User: The target is a glycosyltransferase family 4 protein from an uncultured Acetatifactor species: MQKHLGGYDRDEESLTVRLKTKNRERVSRYVFVGRIESLKGIELLLRAWKQVEKNQGEDAPKLMVCGMGPMEEWCKDYIEINDLKTVEMRGFVPNGEIRRILAESRALILPTQWYEGFPMAILEAYSVGIPVICSDLGNAGSMVVEGVTGLKFRYDSSEDLAYKISLLEDRPFTVSREMVRQYSASANYLQLMEIYRDAVSRVSGSE

The starting nanobody, numbered sequentially along its chain, is: QVQLQESGGGLVQAGGSLRLSCAASGNTSGINQMGWYRQAPGKEREFVAAIILFNLTVYADSVKGRFTISRDNAKNTVYLQMNSLKPEDTAVYYCASDNNRYWGQGTQVTVSS

Reply: All structures and outcomes here are computed predictions, not laboratory measurements.

User: The first mutant has tryptophan in place of the binder's Leu53, serine in place of Leu56, histidine in place of Tyr59 and lysine in place of Arg101. Leu53 rests on target Ser142 and Met143, and Leu56 on Ser186; the others only graze the target. What happens?

Reply: These edits are predicted to destabilize the complex, so the starting design remains the parent. No reliable pose emerges, and no single edit can be blamed.

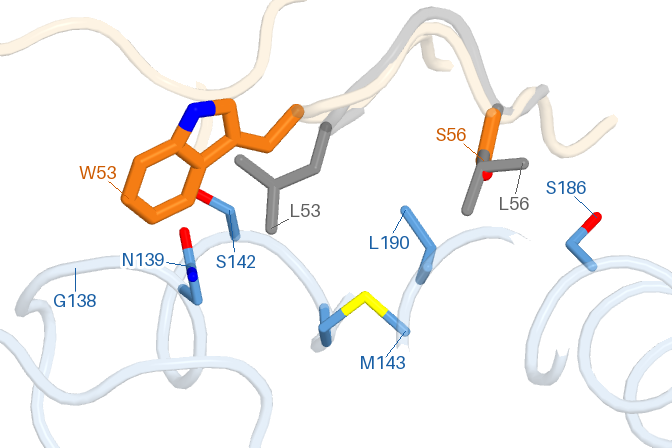
Tryptophan in place of Leu53 and serine in place of Leu56 are overlaid on the parent's pose near target Ser142, Met143 and Ser186, with old side chains gray, new ones orange and target residues blue. Only one of the repeated predictions is pictured each time, with dashes for its possible hydrogen bonds; the text goes by what most predictions agree on, which may be fewer bonds.

User: What about only isoleucine in place of Leu56, against target Ser186?

Reply: It is predicted to stabilize the complex, and this mutant becomes the parent. Ile56 meets target Gln182 and Tyr183 as well as Ser186, so branching nearer the backbone may suit this helix. Binder Asn32 gains a hydrogen bond to target Asn139, though Lys64 loses its salt bridge to target Glu178.

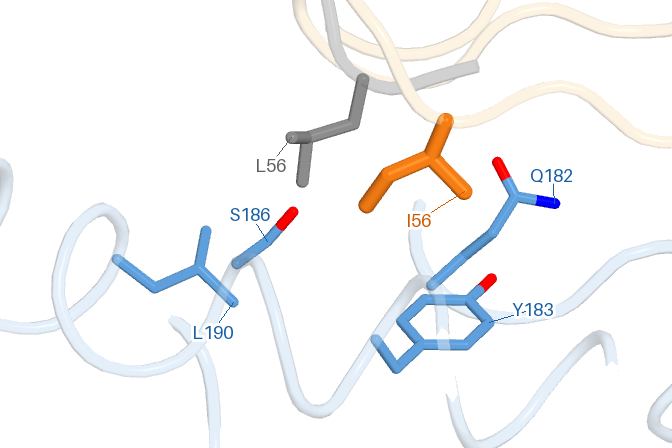
Isoleucine in place of Leu56 is shown with target Gln182, Tyr183 and Ser186.

User: And aspartate in place of Asn99, which hydrogen-bonds to target Lys152 and the backbone of Asp136 and Ser142?

Reply: The prediction is a strongly destabilized complex, with no dependable pose. Aspartate lacks asparagine's hydrogen-bond donor and brings negative charge near target Asp136, either of which could be responsible.

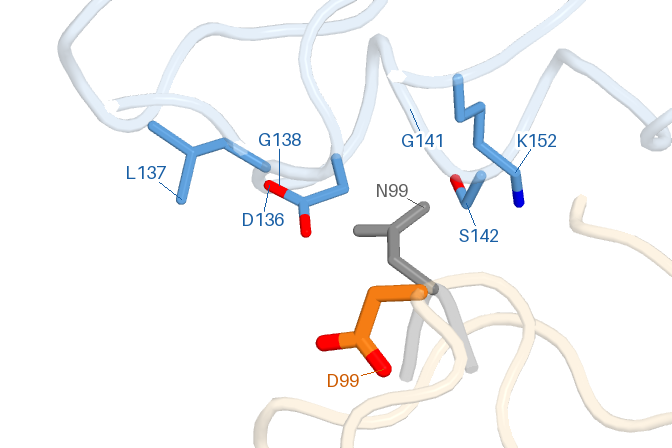
Aspartate in place of Asn99 is overlaid near target Asp136, Ser142 and Lys152.

User: Next is valine in place of Ile52, glycine in place of Phe54, threonine in place of Asn55 and valine in place of Asn100. Ile52 touches target Met143, Phe54 touches Tyr189, Asn55 brushes Gln182 and Ser186, and Asn100 has no lasting partner.

Reply: Together they are predicted to stabilize the complex, and all carry forward. The binder shifts, setting Val52 against target Met143 and Tyr183 and Val100 against Glu146, while Gly54 and Thr55 lack steady contacts. Framework Tyr37 gains a hydrogen bond to the target's Glu146 backbone, and Glu44 a salt bridge to target Arg171. The benefit may lie in this overall reseating.

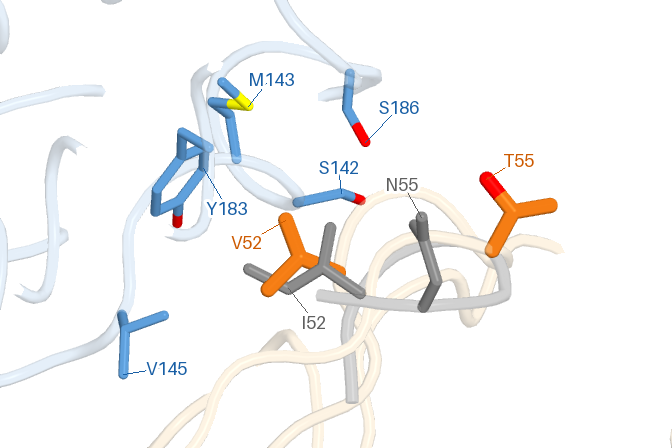
Valine in place of Ile52 and threonine in place of Asn55 appear with target Met143, Tyr183 and Ser186.

User: How about tryptophan in place of Gln33, leucine in place of Val52, asparagine in place of Ile56 and glutamate in place of Arg101? On the target, Gln33 hydrogen-bonds to the Ser142 and Val144 backbone, Val52 touches Met143 and Tyr183, Ile56 touches Ser186 and Leu190, and Arg101 pairs with Asp160.

Reply: This set is predicted to destabilize the complex severely, leaving its pose uncertain. Lost backbone bonds and a charge reversal beside target Asp160 are plausible causes, but neither is isolated.

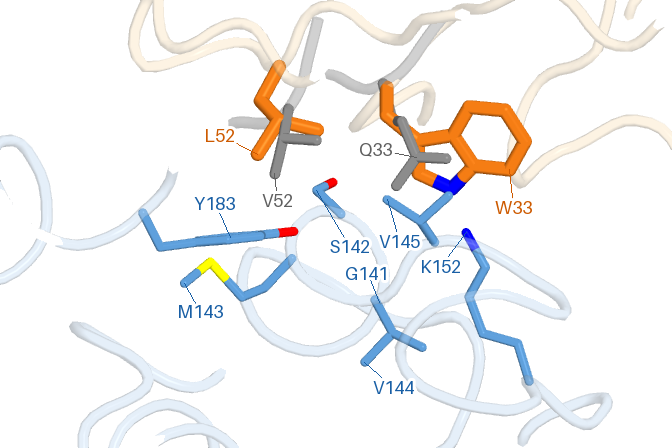
Tryptophan in place of Gln33 and leucine in place of Val52 are overlaid near target Ser142, Val144 and Tyr183.

User: What does arginine in place of Asn99 do? That asparagine now only skims target Asp136.

Reply: It is predicted to stabilize the complex, giving a new parent. The pose moves, yet Arg99 holds no steady contact, so contacts do not explain the gain. A loose attraction to target Asp136 would fit aspartate's opposite effect.

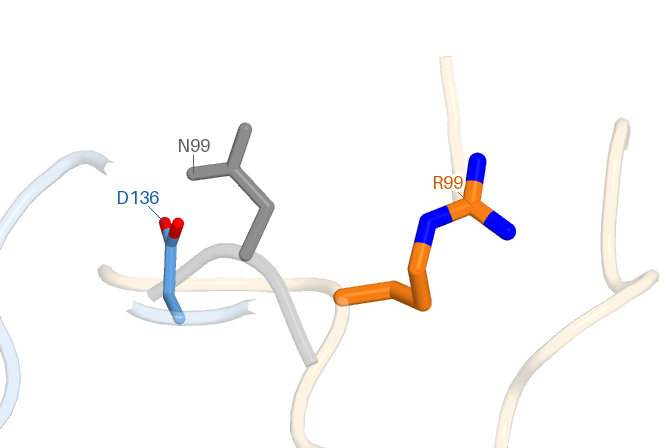
Arginine in place of Asn99 is shown with target Asp136.

User: Consider isoleucine in place of Val52, glycine in place of Thr55, asparagine in place of Val100 and tyrosine in place of Arg101. Val52 touches target Tyr183, while Arg101 pairs with target Asp136 and lies against Arg154. The others lack steady partners.

Reply: A large destabilization is predicted, so the parent stays. In a shifted pose, Ile52 keeps target Tyr183, and Tyr101 trades the Asp136 salt bridge for a hydrogen bond. Gly55 and Asn100 remain unengaged. A second consecutive glycine might loosen CDR2, though the cause is unresolved.

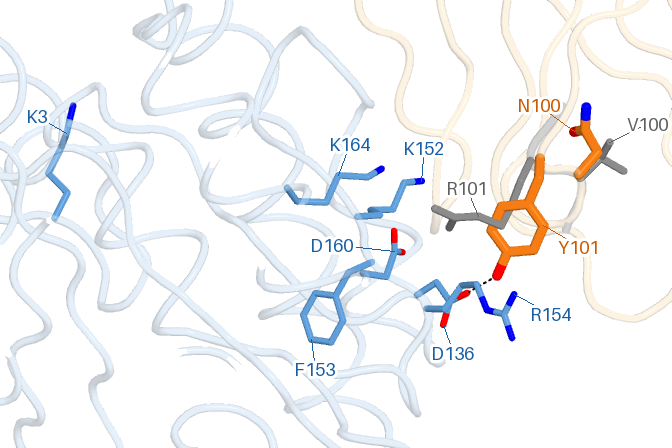
Tyrosine in place of Arg101 and asparagine in place of Val100 appear with target Asp136, Arg154 and Asp160.

User: And isoleucine in place of Val52 alone, against target Tyr183?

Reply: That is predicted to destabilize the complex. Ile52 adds target Met143, but binder Leu53 loses that residue and Gln33 stops packing against target Ser142. The extra carbon may displace its neighbors in this parent.

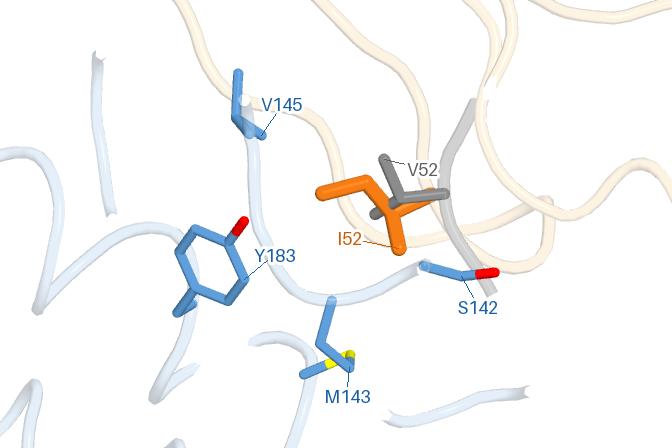
Isoleucine in place of Val52 is shown with target Met143 and Tyr183.

User: What of tyrosine in place of Ser97, which has no consistent target contact?

Reply: The complex is predicted to be greatly destabilized, and no trustworthy pose results. Target contacts offer no explanation; the bulky ring may disturb the base of CDR3.

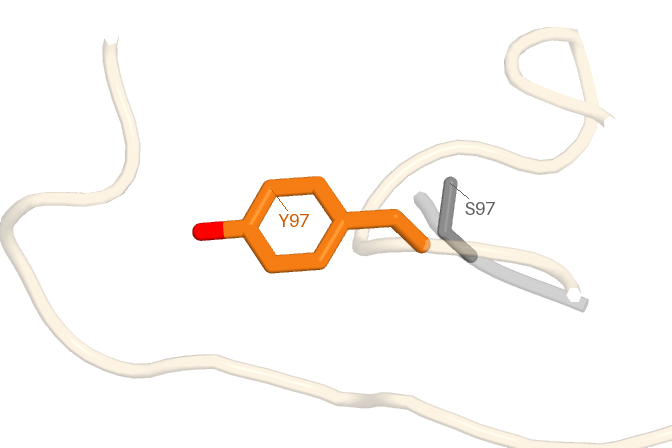
Tyrosine in place of Ser97 is shown with no target residue close enough to draw.

User: And glutamine in place of Tyr59, whose backbone hydrogen-bonds to target Gln182?

Reply: Predicted stability is essentially unchanged, and the parent keeps tyrosine. The pose shifts but the bond survives, presumably because it needs no particular side chain.

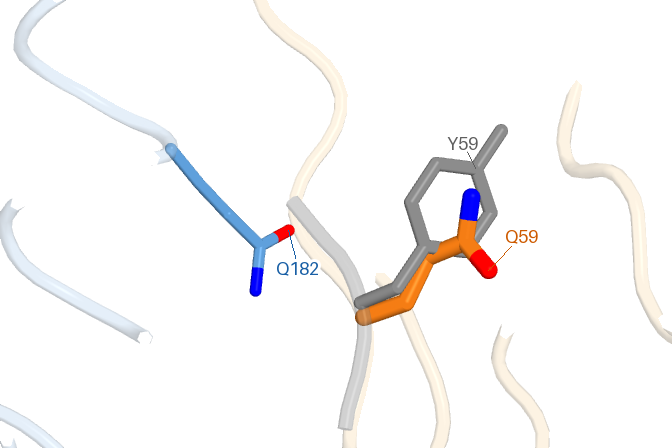
Glutamine in place of Tyr59 appears with target Gln182.

User: Now take threonine in place of Tyr59, tyrosine in place of Asp98 and proline in place of Arg101. On the target, Tyr59 bonds to Gln182, Asp98 grazes Ser142 and Lys152, and Arg101 engages Asp136 and Arg154.

Reply: These are predicted to destabilize the complex sharply, with no clear placement of the binder. Proline cannot keep the salt bridge and may distort CDR3, although the other edits could contribute.

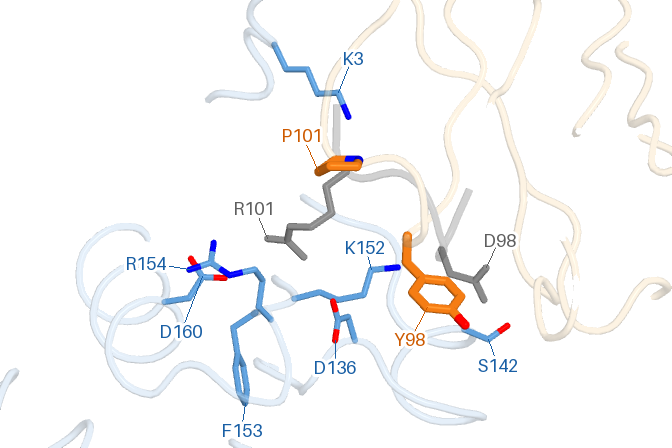
Proline in place of Arg101 and tyrosine in place of Asp98 are overlaid near target Asp136, Lys152 and Arg154.

User: What about alanine in place of Leu53, which lies against target Asn139 and Met143?

Reply: The edit is predicted to destabilize the complex. The binder moves, and Ala53 keeps target Met143 and gains a backbone bond to Ser142 but loses Asn139. A methyl group probably fills this space too poorly.

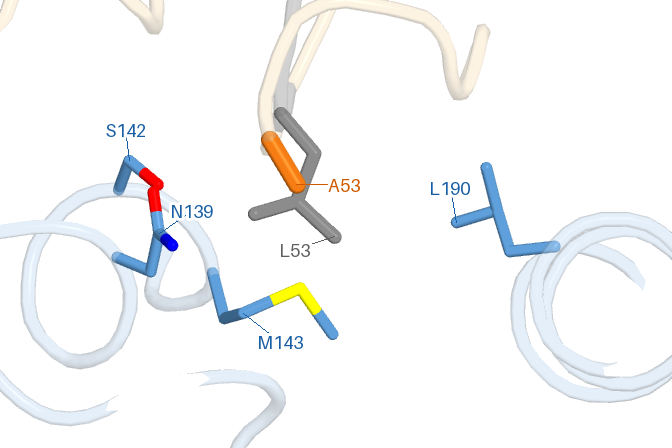
Alanine in place of Leu53 is shown with target Asn139, Ser142 and Met143.

User: Another mutant has isoleucine in place of Val52, proline in place of Thr57 and tyrosine in place of Arg101. The old residues respectively touch target Tyr183, brush Gln182, and engage Asp136 and Arg154.

Reply: This combination is predicted to stabilize the complex and becomes the parent. In a shifted pose, Tyr101 lies against target Arg154, Asp160 and Lys164 and hydrogen-bonds to Asp160. Ile52 and Pro57 keep their predecessors' partners, while Leu53 gains a backbone bond to target Ser142. Ile52 and Tyr101 also occur in a strongly destabilized mutant, so their value seems to depend on context, perhaps on proline stiffening CDR2 or on retaining Thr55 and Val100.

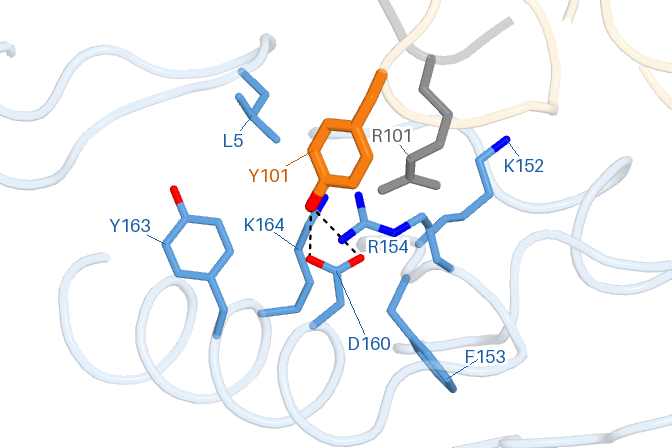
Tyrosine in place of Arg101 appears with target Arg154, Asp160 and Lys164.

User: How about valine in place of Ile56, glutamate in place of Tyr59 and tyrosine in place of Val100? Ile56 touches target Tyr189 and Leu190, and Tyr59 bonds to Gln182. Val100 now rests on target Asp136, Lys152 and Arg154, its backbone bonding to Asp136.

Reply: Strong destabilization is predicted. The pose changes: Val56 loses target Leu190, Glu59 keeps the backbone bond, and Tyr100 merely brushes target Leu5. Tyr101 also loses target Asp160 and Lys164, suggesting that both loops fit less well.

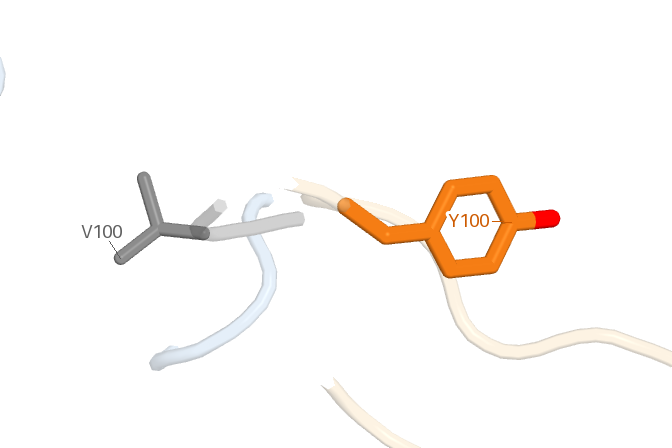
Tyrosine in place of Val100 is shown with the parent overlaid on the mutant's pose and no target residue close enough to draw.

User: And aspartate in place of Asn32, serine in place of Ile56, aspartate in place of Tyr59 and tryptophan in place of Arg99? Asn32 and Arg99 skim target Ser142 and Asp136 respectively, and the other two have the contacts just described.

Reply: They are predicted to destabilize the complex greatly, and the pose is unresolved. Losing nonpolar packing at binder position 56 may matter, as may the more negative charge.

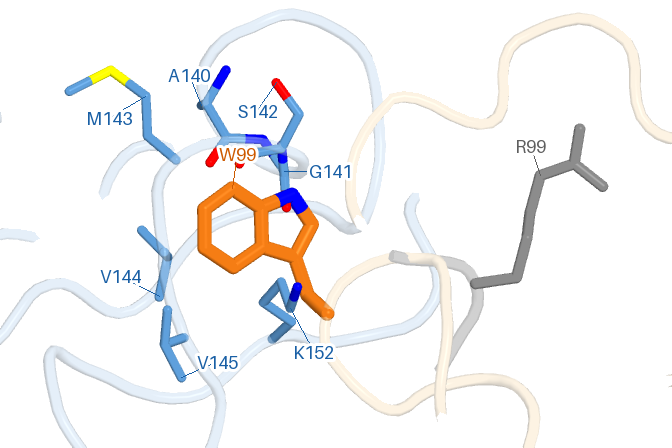
Tryptophan in place of Arg99 is overlaid near target Ser142, Val144 and Lys152.

User: Which design comes out best?

Reply: The parent that introduces Pro57, whose complex is predicted to be far more stable than the starting one: QVQLQESGGGLVQAGGSLRLSCAASGNTSGINQMGWYRQAPGKEREFVAAIILGTIPVYADSVKGRFTISRDNAKNTVYLQMNSLKPEDTAVYYCASDRVYYWGQGTQVTVSS

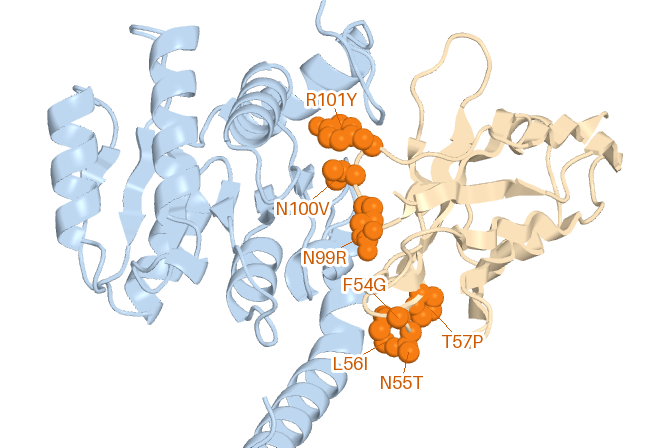
The whole complex shows the target in pale blue and the binder in pale orange, with side chains that differ from the start as orange spheres.

User: What does this target want from a binder?

Reply: The predictions favor medium-sized nonpolar side chains in CDR2: Leu53 against target Asn139, Met143 and Leu190, Ile56 against Tyr189 and Leu190, and Val58 against Met179 and Gln182. Position 52 covers target Tyr183 with valine or isoleucine, depending on the accompanying edits, and framework Phe47 covers target Val145 and Val148.

They also favor hydrogen-bond donors facing exposed target backbone, with Gln33 reaching Ser142 and Val144, and Tyr37 reaching Glu146. In CDR3, the preferred combination is Arg99, a compact Val100 beside target Asp136, and Tyr101 bonding to target Asp160.

They disfavor aspartate at binder position 99, tyrosine at 97 and alanine at 53. Small polar residues at 56 and glutamate or proline at 101 also look risky, though they appear only alongside other edits.